Student: The target is the phage PhiH1 repressor protein from Halalkalicoccus: MSDGLLSRLVRGGFREQQARLRIDWMTHTDERVMEQLVEGPMRPAEIATSLEKSEEYVADRCRQLAIRDLLEREGGEYRLAERGRAYLSGELDPEELAD

The starting nanobody, numbered sequentially, is: QVQLQESGGGLVQSGGSLRLSCAASRNAFFLYAFGWYRQAPGNQRELVASITGSGDTNYVDSVKGRFTISRDIAENTVYLQMNSLNPEDTAVYYCKGSTKFIFSSKDYWGKGTQVTVSS

A model of the two together, with the target as the first chain:
Amino acid sequence: MSDGLLSRLVRGGFREQQARLRIDWMTHTDERVMEQLVEGPMRPAEIATSLEKSEEYVADRCRQLAIRDLLEREGGEYRLAERGRAYLSGELDPEELAD
Amino acid sequence: QVQLQESGGGLVQSGGSLRLSCAASRNAFFLYAFGWYRQAPGNQRELVASITGSGDTNYVDSVKGRFTISRDIAENTVYLQMNSLNPEDTAVYYCKGSTKFIFSSKDYWGKGTQVTVSS
């Protein structure tokens, strides 16, 4: 059941809505990838299995997130960087993510 | 896995008080907003009180002045202080945590704790 009030308190800000229009490189999958990495480092194949997405697609998203310092690569794995933690916590200014 | 765990429910006489706790696991650092919901038999689950990461609170009219939501950031725990309880407050109380993601949203629910207020 969707809770309209709590969702509105979280998602209803004008700035968040404008950020969606200005951050043209990021997808919903990118947030899901970062969420998966909250528990610790993972290989793209492992993330892809969890998200039911292709490994090729997830590997590309990991690279894009790493280019923007949201993730860090450790050998064949990725981990959530400090900037990625700030993103998930809502502490990162959306302007910092616009290309 | 992210987990929310409620505690503090029980049986209390009308006019009494209870304090509910919702402990979020350490990996739930990204939950921005929390809500307490309740569901009585035969009814839909309804929001009772909410709190955001900025500390803004909201209450339904039936509990204003009696219930207080608060958050201990260091302990990653959300509380609901319930005073002046009456039998109509009898319900299972659930904790819900919500993300502040830009392109998606996700909600996390606890398993609930029973509150029973006897007349």

All structures here, and all judgments of whether binding rises, falls or holds, are computed rather than measured.

What happens with S98Y and S104Q?

Tutor: In CDR3, S98 rests against target L6 and S104 hydrogen-bonds to target E31. Computed binding goes down, and the nanobody has no reliable placement. Either site may be too tight for a larger side chain.

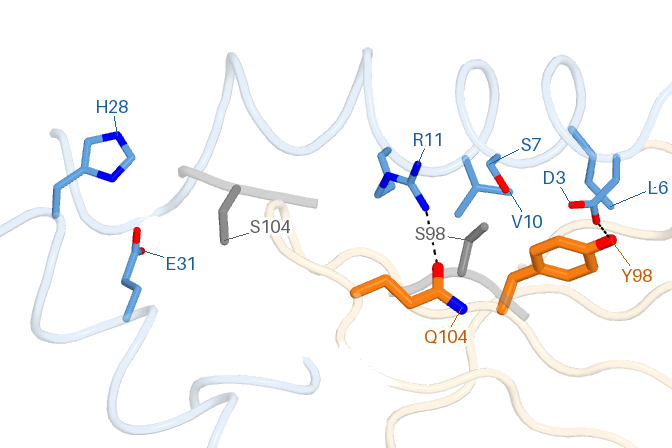
S98Y and S104Q near target L6 and E31, with old side chains gray, new ones orange and target residues blue. The close-ups each come from a single predicted structure, whose polar contacts are dashed; a bond that most other predictions lack is treated as absent in the text.

Student: And F30H with S50E?

Tutor: F30 in CDR1 lies against target V38 and L88, while S50 in CDR2 has no lasting contact. The predicted loss is large, with no settled binding mode. Polar histidine may suit that greasy patch poorly, though S50E could also contribute.

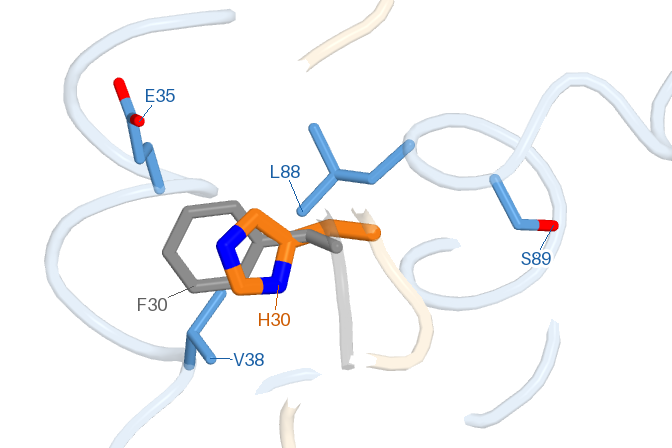
F30H beside target E35, V38 and L88.

Student: What about N27D and I102V?

Tutor: N27 in CDR1 hydrogen-bonds to target E39. I102 in CDR3 touches target R20, Y87 and P94, its backbone bonding to R20 and E31. Predicted affinity is lower and the placement uncertain. Aspartate might repel target E39, and valine offers less packing surface.

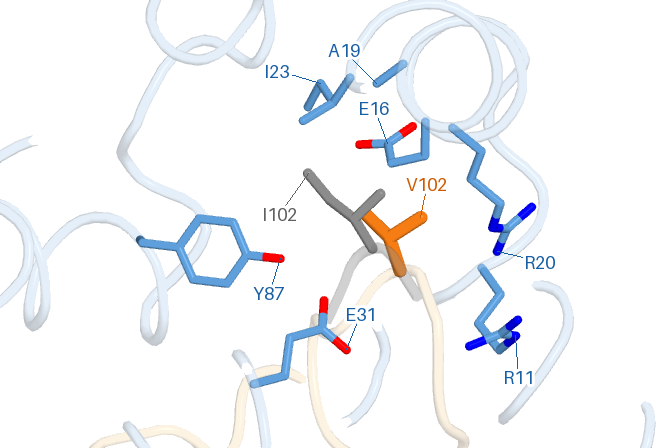
I102V, laid onto the earlier pose, near target R20, E31 and Y87.

Student: How do F30Y, T52I, G55S and S105R fare?

Tutor: Only F30 has steady contacts, with target V38 and L88. This variant comes out ahead in the prediction and becomes the current lead. Y30 keeps both contacts and hydrogen-bonds to target E35, R105 grazes target L9 and E16, and the CDR2 mutations make no steady contact. The added hydroxyl plausibly helps, but four mutations and a shifted pose prevent assigning credit.

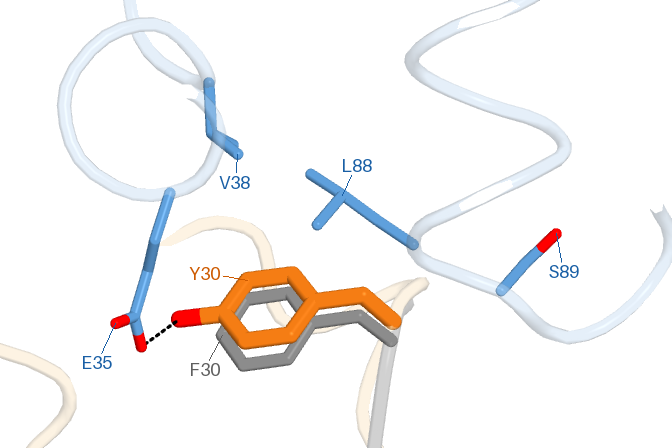
F30Y among target E35, V38 and L88.

Student: What does Y30W do?

Tutor: It replaces the tyrosine bridging target E35, V38 and L88. Computed binding falls sharply, leaving no dependable pose. Tryptophan lacks the hydroxyl and is probably too bulky here.

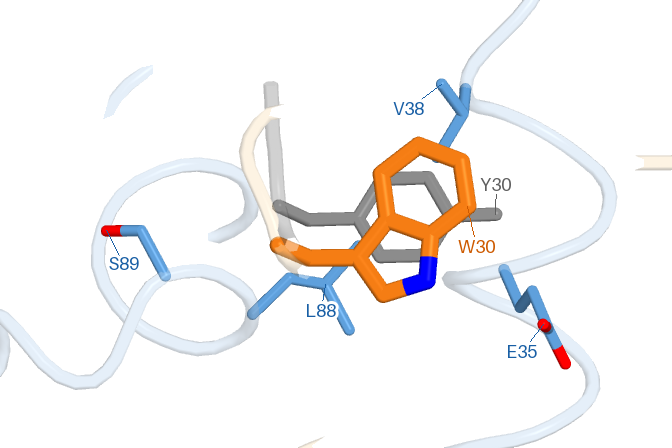
Y30W near target E35, V38 and L88.

Student: Next, F29T, N58H, F103R and R105N?

Tutor: F29 in CDR1 covers target V38, R85, L88 and S89. F103 in CDR3 nestles among target R20, I23, M26, T27, H28 and E31. N58 has no steady partner, and R105 only marginal ones. The variant falls far behind in the prediction, without a clear placement. Removing two well-packed rings is the likely cause.

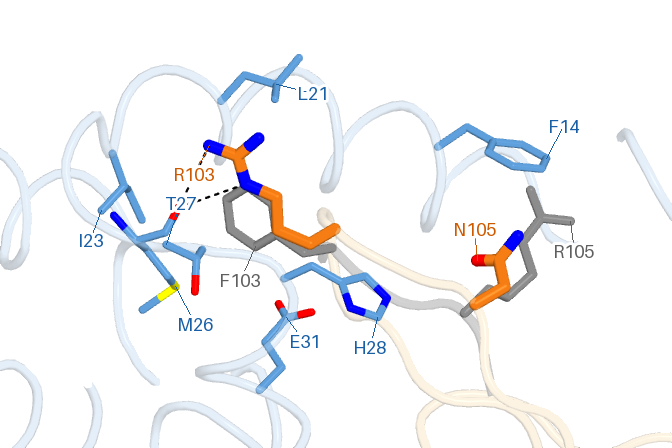
F103R and R105N with target I23, M26, H28 and E31.

Student: And N27K, S50K, F101W and F103D?

Tutor: N27's backbone bonds to target E39, S50 lacks steady contact, F101 in CDR3 meets target E31, E35 and L88, and F103 fills the site just described. Predicted affinity is much lower, and no pose is convincing. Aspartate beside target E31 seems unfavorable, though it isn't tested alone.

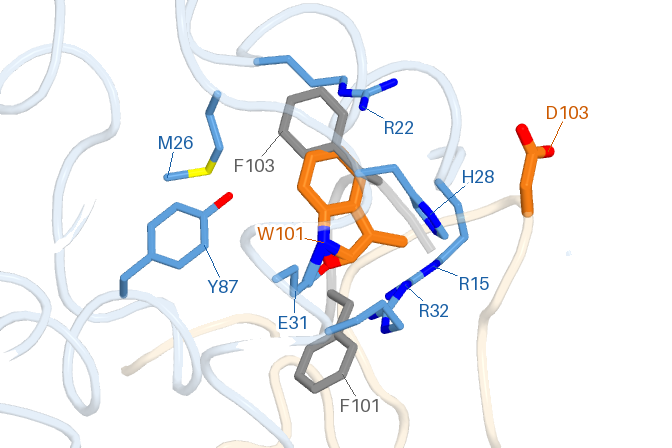
F101W and F103D near target M26, H28 and E31.

Student: What about F29T, Y30G, N58D and Y108L?

Tutor: F29 and Y30 share target V38 and L88, Y30 and Y108 hydrogen-bond to target E35, and N58 has no steady role. There is a large predicted loss, and the docking is unresolved. Stripping three aromatics probably costs both packing and hydrogen bonds.

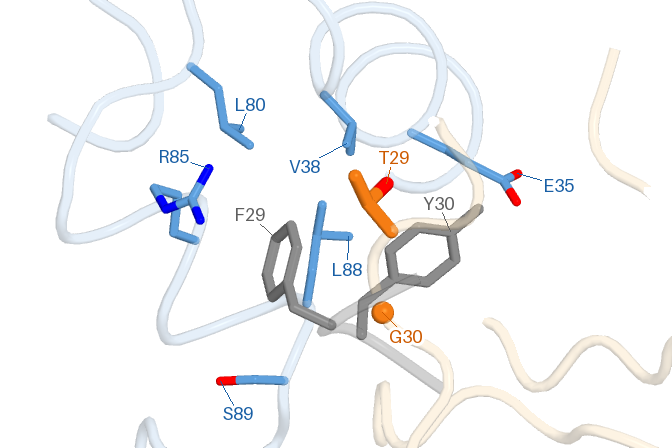
F29T and Y30G, laid onto the earlier pose, near target E35, V38 and L88.

Student: How about A28T with K106L?

Tutor: A28 in CDR1 has no regular partner. K106 in CDR3 forms a salt bridge with target E35 but sits near positive target R32. Computed binding goes up, making this the current lead. L106 only brushes target E35, and T28 makes no steady contact. Relieving repulsion may outweigh losing the bridge, though T28 could matter too.

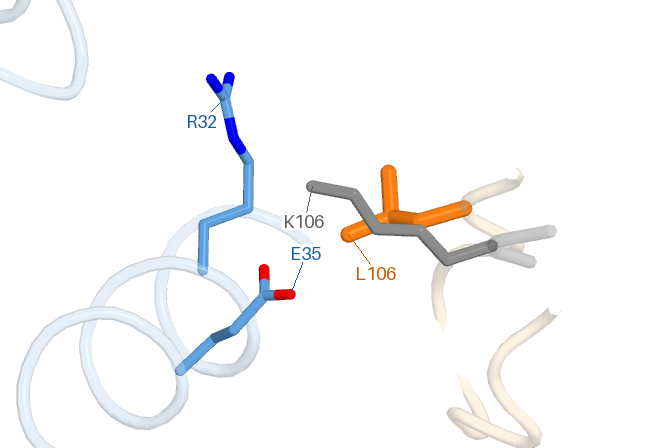
K106L beside target R32 and E35.

Student: Then Y32S, A33I, R105S and L106K?

Tutor: In CDR1, Y32 leans on target V10 and A33 skims target L6 and V10. R105 grazes target V10 and R11, and L106 target E35. Predicted affinity is far lower. K106 regains its salt bridge, but the pose shifts, Y30 loses its bond to target E35, S32 just reaches target S89, and I33 and S105 lack steady contacts. Regaining the bridge apparently cannot offset the rearrangement.

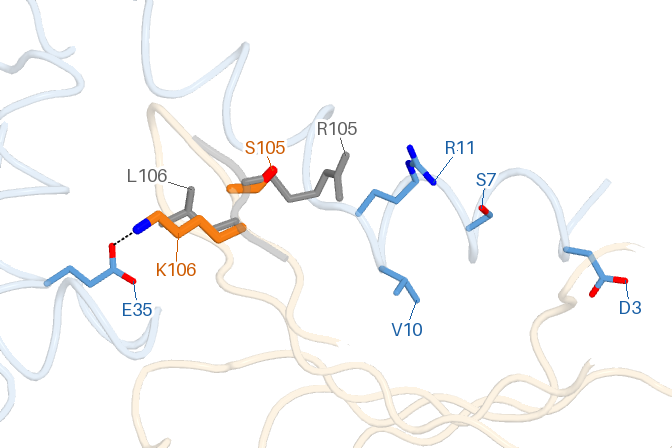
R105S and L106K near target V10, R11 and E35.

Student: What does D107Y do?

Tutor: D107 in CDR3 has no consistent target contact at this stage. Computed binding is essentially unchanged, so the current lead stays. Tyrosine finds no partner either, which may explain the indifference.

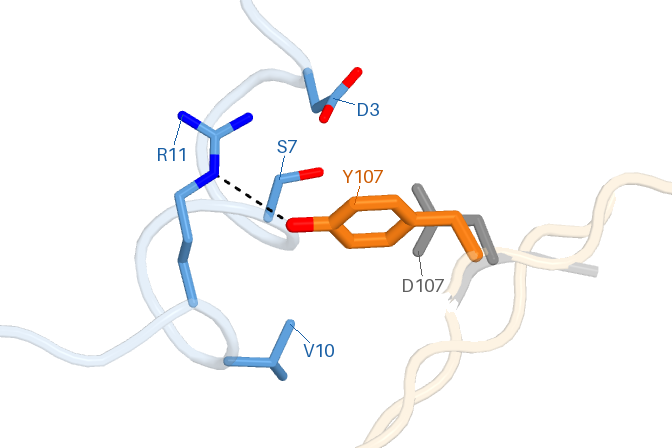
D107Y with target D3, S7, V10 and R11.

Student: And F29W?

Tutor: F29 sits against target V38, R85, L88 and S89. This mutation alone brings a predicted gain and is carried forward. W29 keeps the first three contacts, while N27 gains a hydrogen bond to target E39 and F101 touches target E35 again. The broader ring may seat CDR1 better.

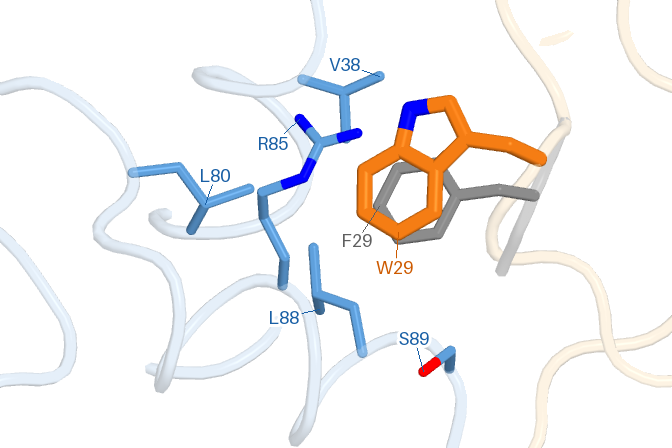
F29W against target V38, R85 and L88.

Student: What about Y32A with R105S?

Tutor: Y32 now has no steady contact, and R105 presses against target R11, another positive charge. Predicted affinity is higher, and both mutations enter the current lead. A32 and I52 meet target V10, A33 meets target L6, and K96 bonds to target D3's backbone. S105 only grazes target R11. Less bulk and repulsion may allow a closer approach, although R105S also appeared in a losing variant.

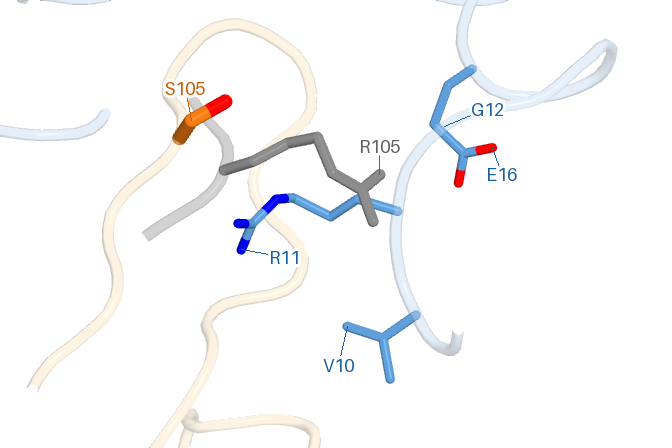
R105S near target V10 and R11.

Student: How do Y30N and S104Y fare?

Tutor: Y30 bonds to target E35 and covers V38 and L88, while S104 bonds to target E31 and H28's backbone. Computed binding drops steeply, with no trustworthy placement. Asparagine probably gives up ring packing, and tyrosine may crowd the serine's site.

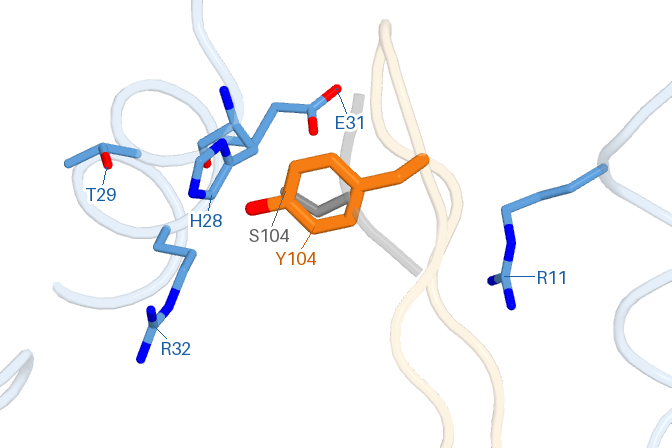
S104Y, laid onto the earlier pose, near target H28 and E31.

Student: And F101Y with I102G?

Tutor: F101 touches target E31, E35 and L88. I102 contacts target A19, R20 and Y87, its backbone bonding to R20 and E31. The pair comes out far behind in the prediction. Y101 moves to target E16, Y87, G90 and P94, G102's backbone bonds to target R11, and N27 loses a hydrogen bond to target E39. Glycine's flexibility or the extra hydroxyl may unseat the loop.

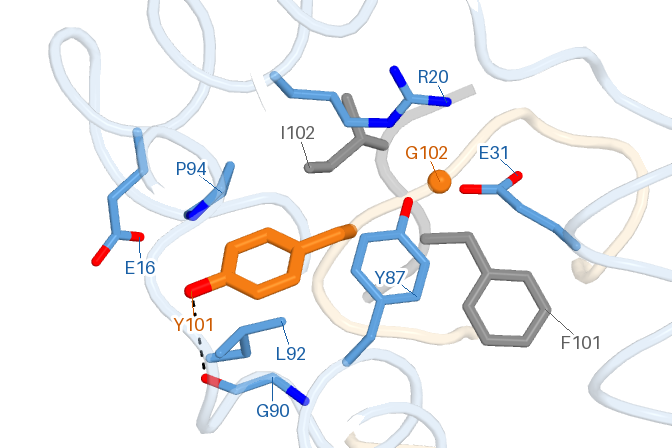
F101Y and I102G among target E16, R20, E31, Y87 and G90.

Student: What about I52L and L106E?

Tutor: I52 rests on target V10, and L106 lightly touches target R11, R32 and E35. The predicted loss is large. E106 forms a salt bridge with target R32, but L52 only skims target L6 and V10, and hydrogen bonds from N27 to target E39 and S104 to target H28 disappear. Looser packing, or repulsion from target E35, may outweigh the bridge.

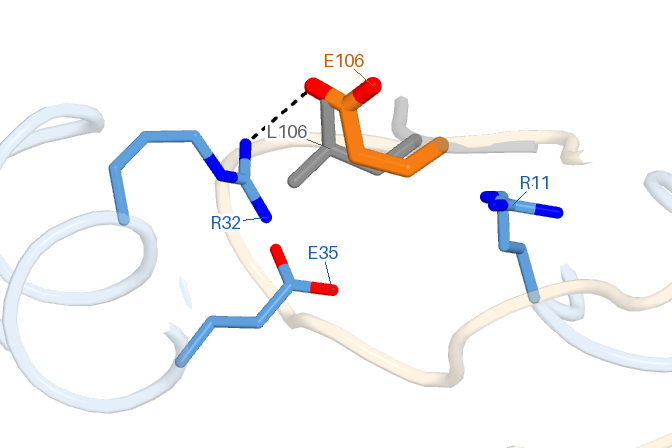
L106E near target R11, R32 and E35.

Student: And W29F with A33I?

Tutor: W29 by now reaches target L80 as well as V38, R85 and L88, and A33 touches target L6. Computed binding goes down. F29 trades target L80 for S89, I33 loses contact, and R26 and N27 lose hydrogen bonds to target Q36 and E39. That fits the earlier preference for tryptophan, though A33I may share responsibility.

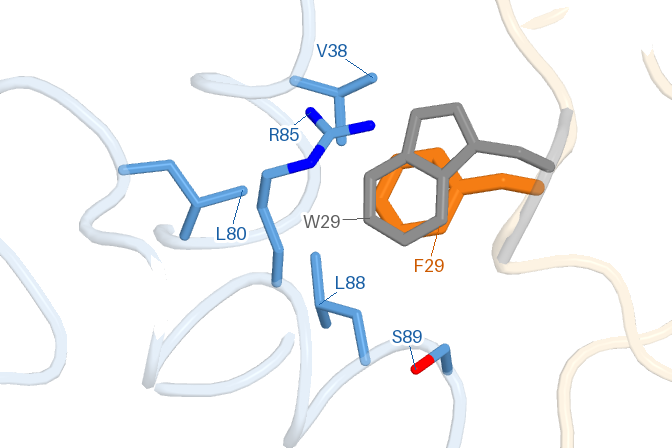
W29F beside target V38, L80, R85, L88 and S89.

Student: What about W29T, F34V, I102N and L106K?

Tutor: W29 and I102 hold the packing sites just described, F34 brushes target L6, and L106 grazes target R11, R32 and E35. Predicted affinity is much lower, and the pose is undetermined. Making two hydrophobic anchors polar probably explains much of this.

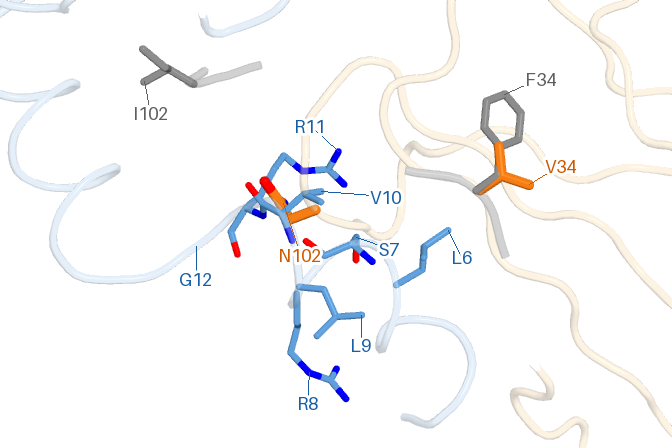
I102N and F34V, laid onto the earlier pose, near target L6, V10 and R11.

Student: Which design is best overall?

Tutor: The current lead, carrying A28T, F29W, F30Y, Y32A, T52I, G55S and K106L, with position 105 back to serine. Its modelled interface is confident, and its predicted binding is far above the start's.

Its sequence is: QVQLQESGGGLVQSGGSLRLSCAASRNTWYLAAFGWYRQAPGNQRELVASIIGSSDTNYVDSVKGRFTISRDIAENTVYLQMNSLNPEDTAVYYCKGSTKFIFSSLDYWGKGTQVTVSS

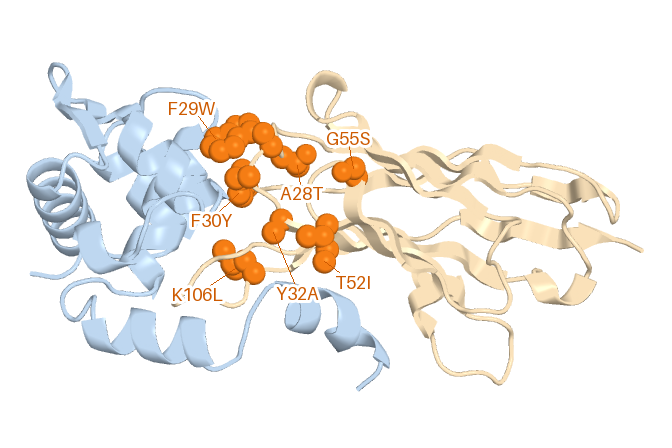
The final complex, with the target pale blue, the binder pale orange and side chains differing from the start as orange spheres.

Student: So what does this target want from a binder?

Tutor: The predictions favor two aromatics over target V38 and L88: tryptophan at binder position 29, and tyrosine at 30, whose hydroxyl can reach target E35. Each is supported by a single-mutation comparison.

The other preferences rest on contacts and combined mutations. In CDR3, the predictions favor hydrophobic F101, I102 and F103, spread from target L88 to I23 and M26. Polar N27, S104 and Y108 supply hydrogen bonds to target E39, E31 and E35, respectively. Small A32, A33 and S98, together with I52, fit against target L6 and V10, while framework Y37 and R45 engage target D3.

They favor neutral residues at binder positions 105 and 106, near target R11, R32 and E35, where a salt bridge does not guarantee a predicted gain. They disfavor tryptophan at 30, extra bulk at 33, 98 or 104, and small or polar replacements for the hydrophobic anchors.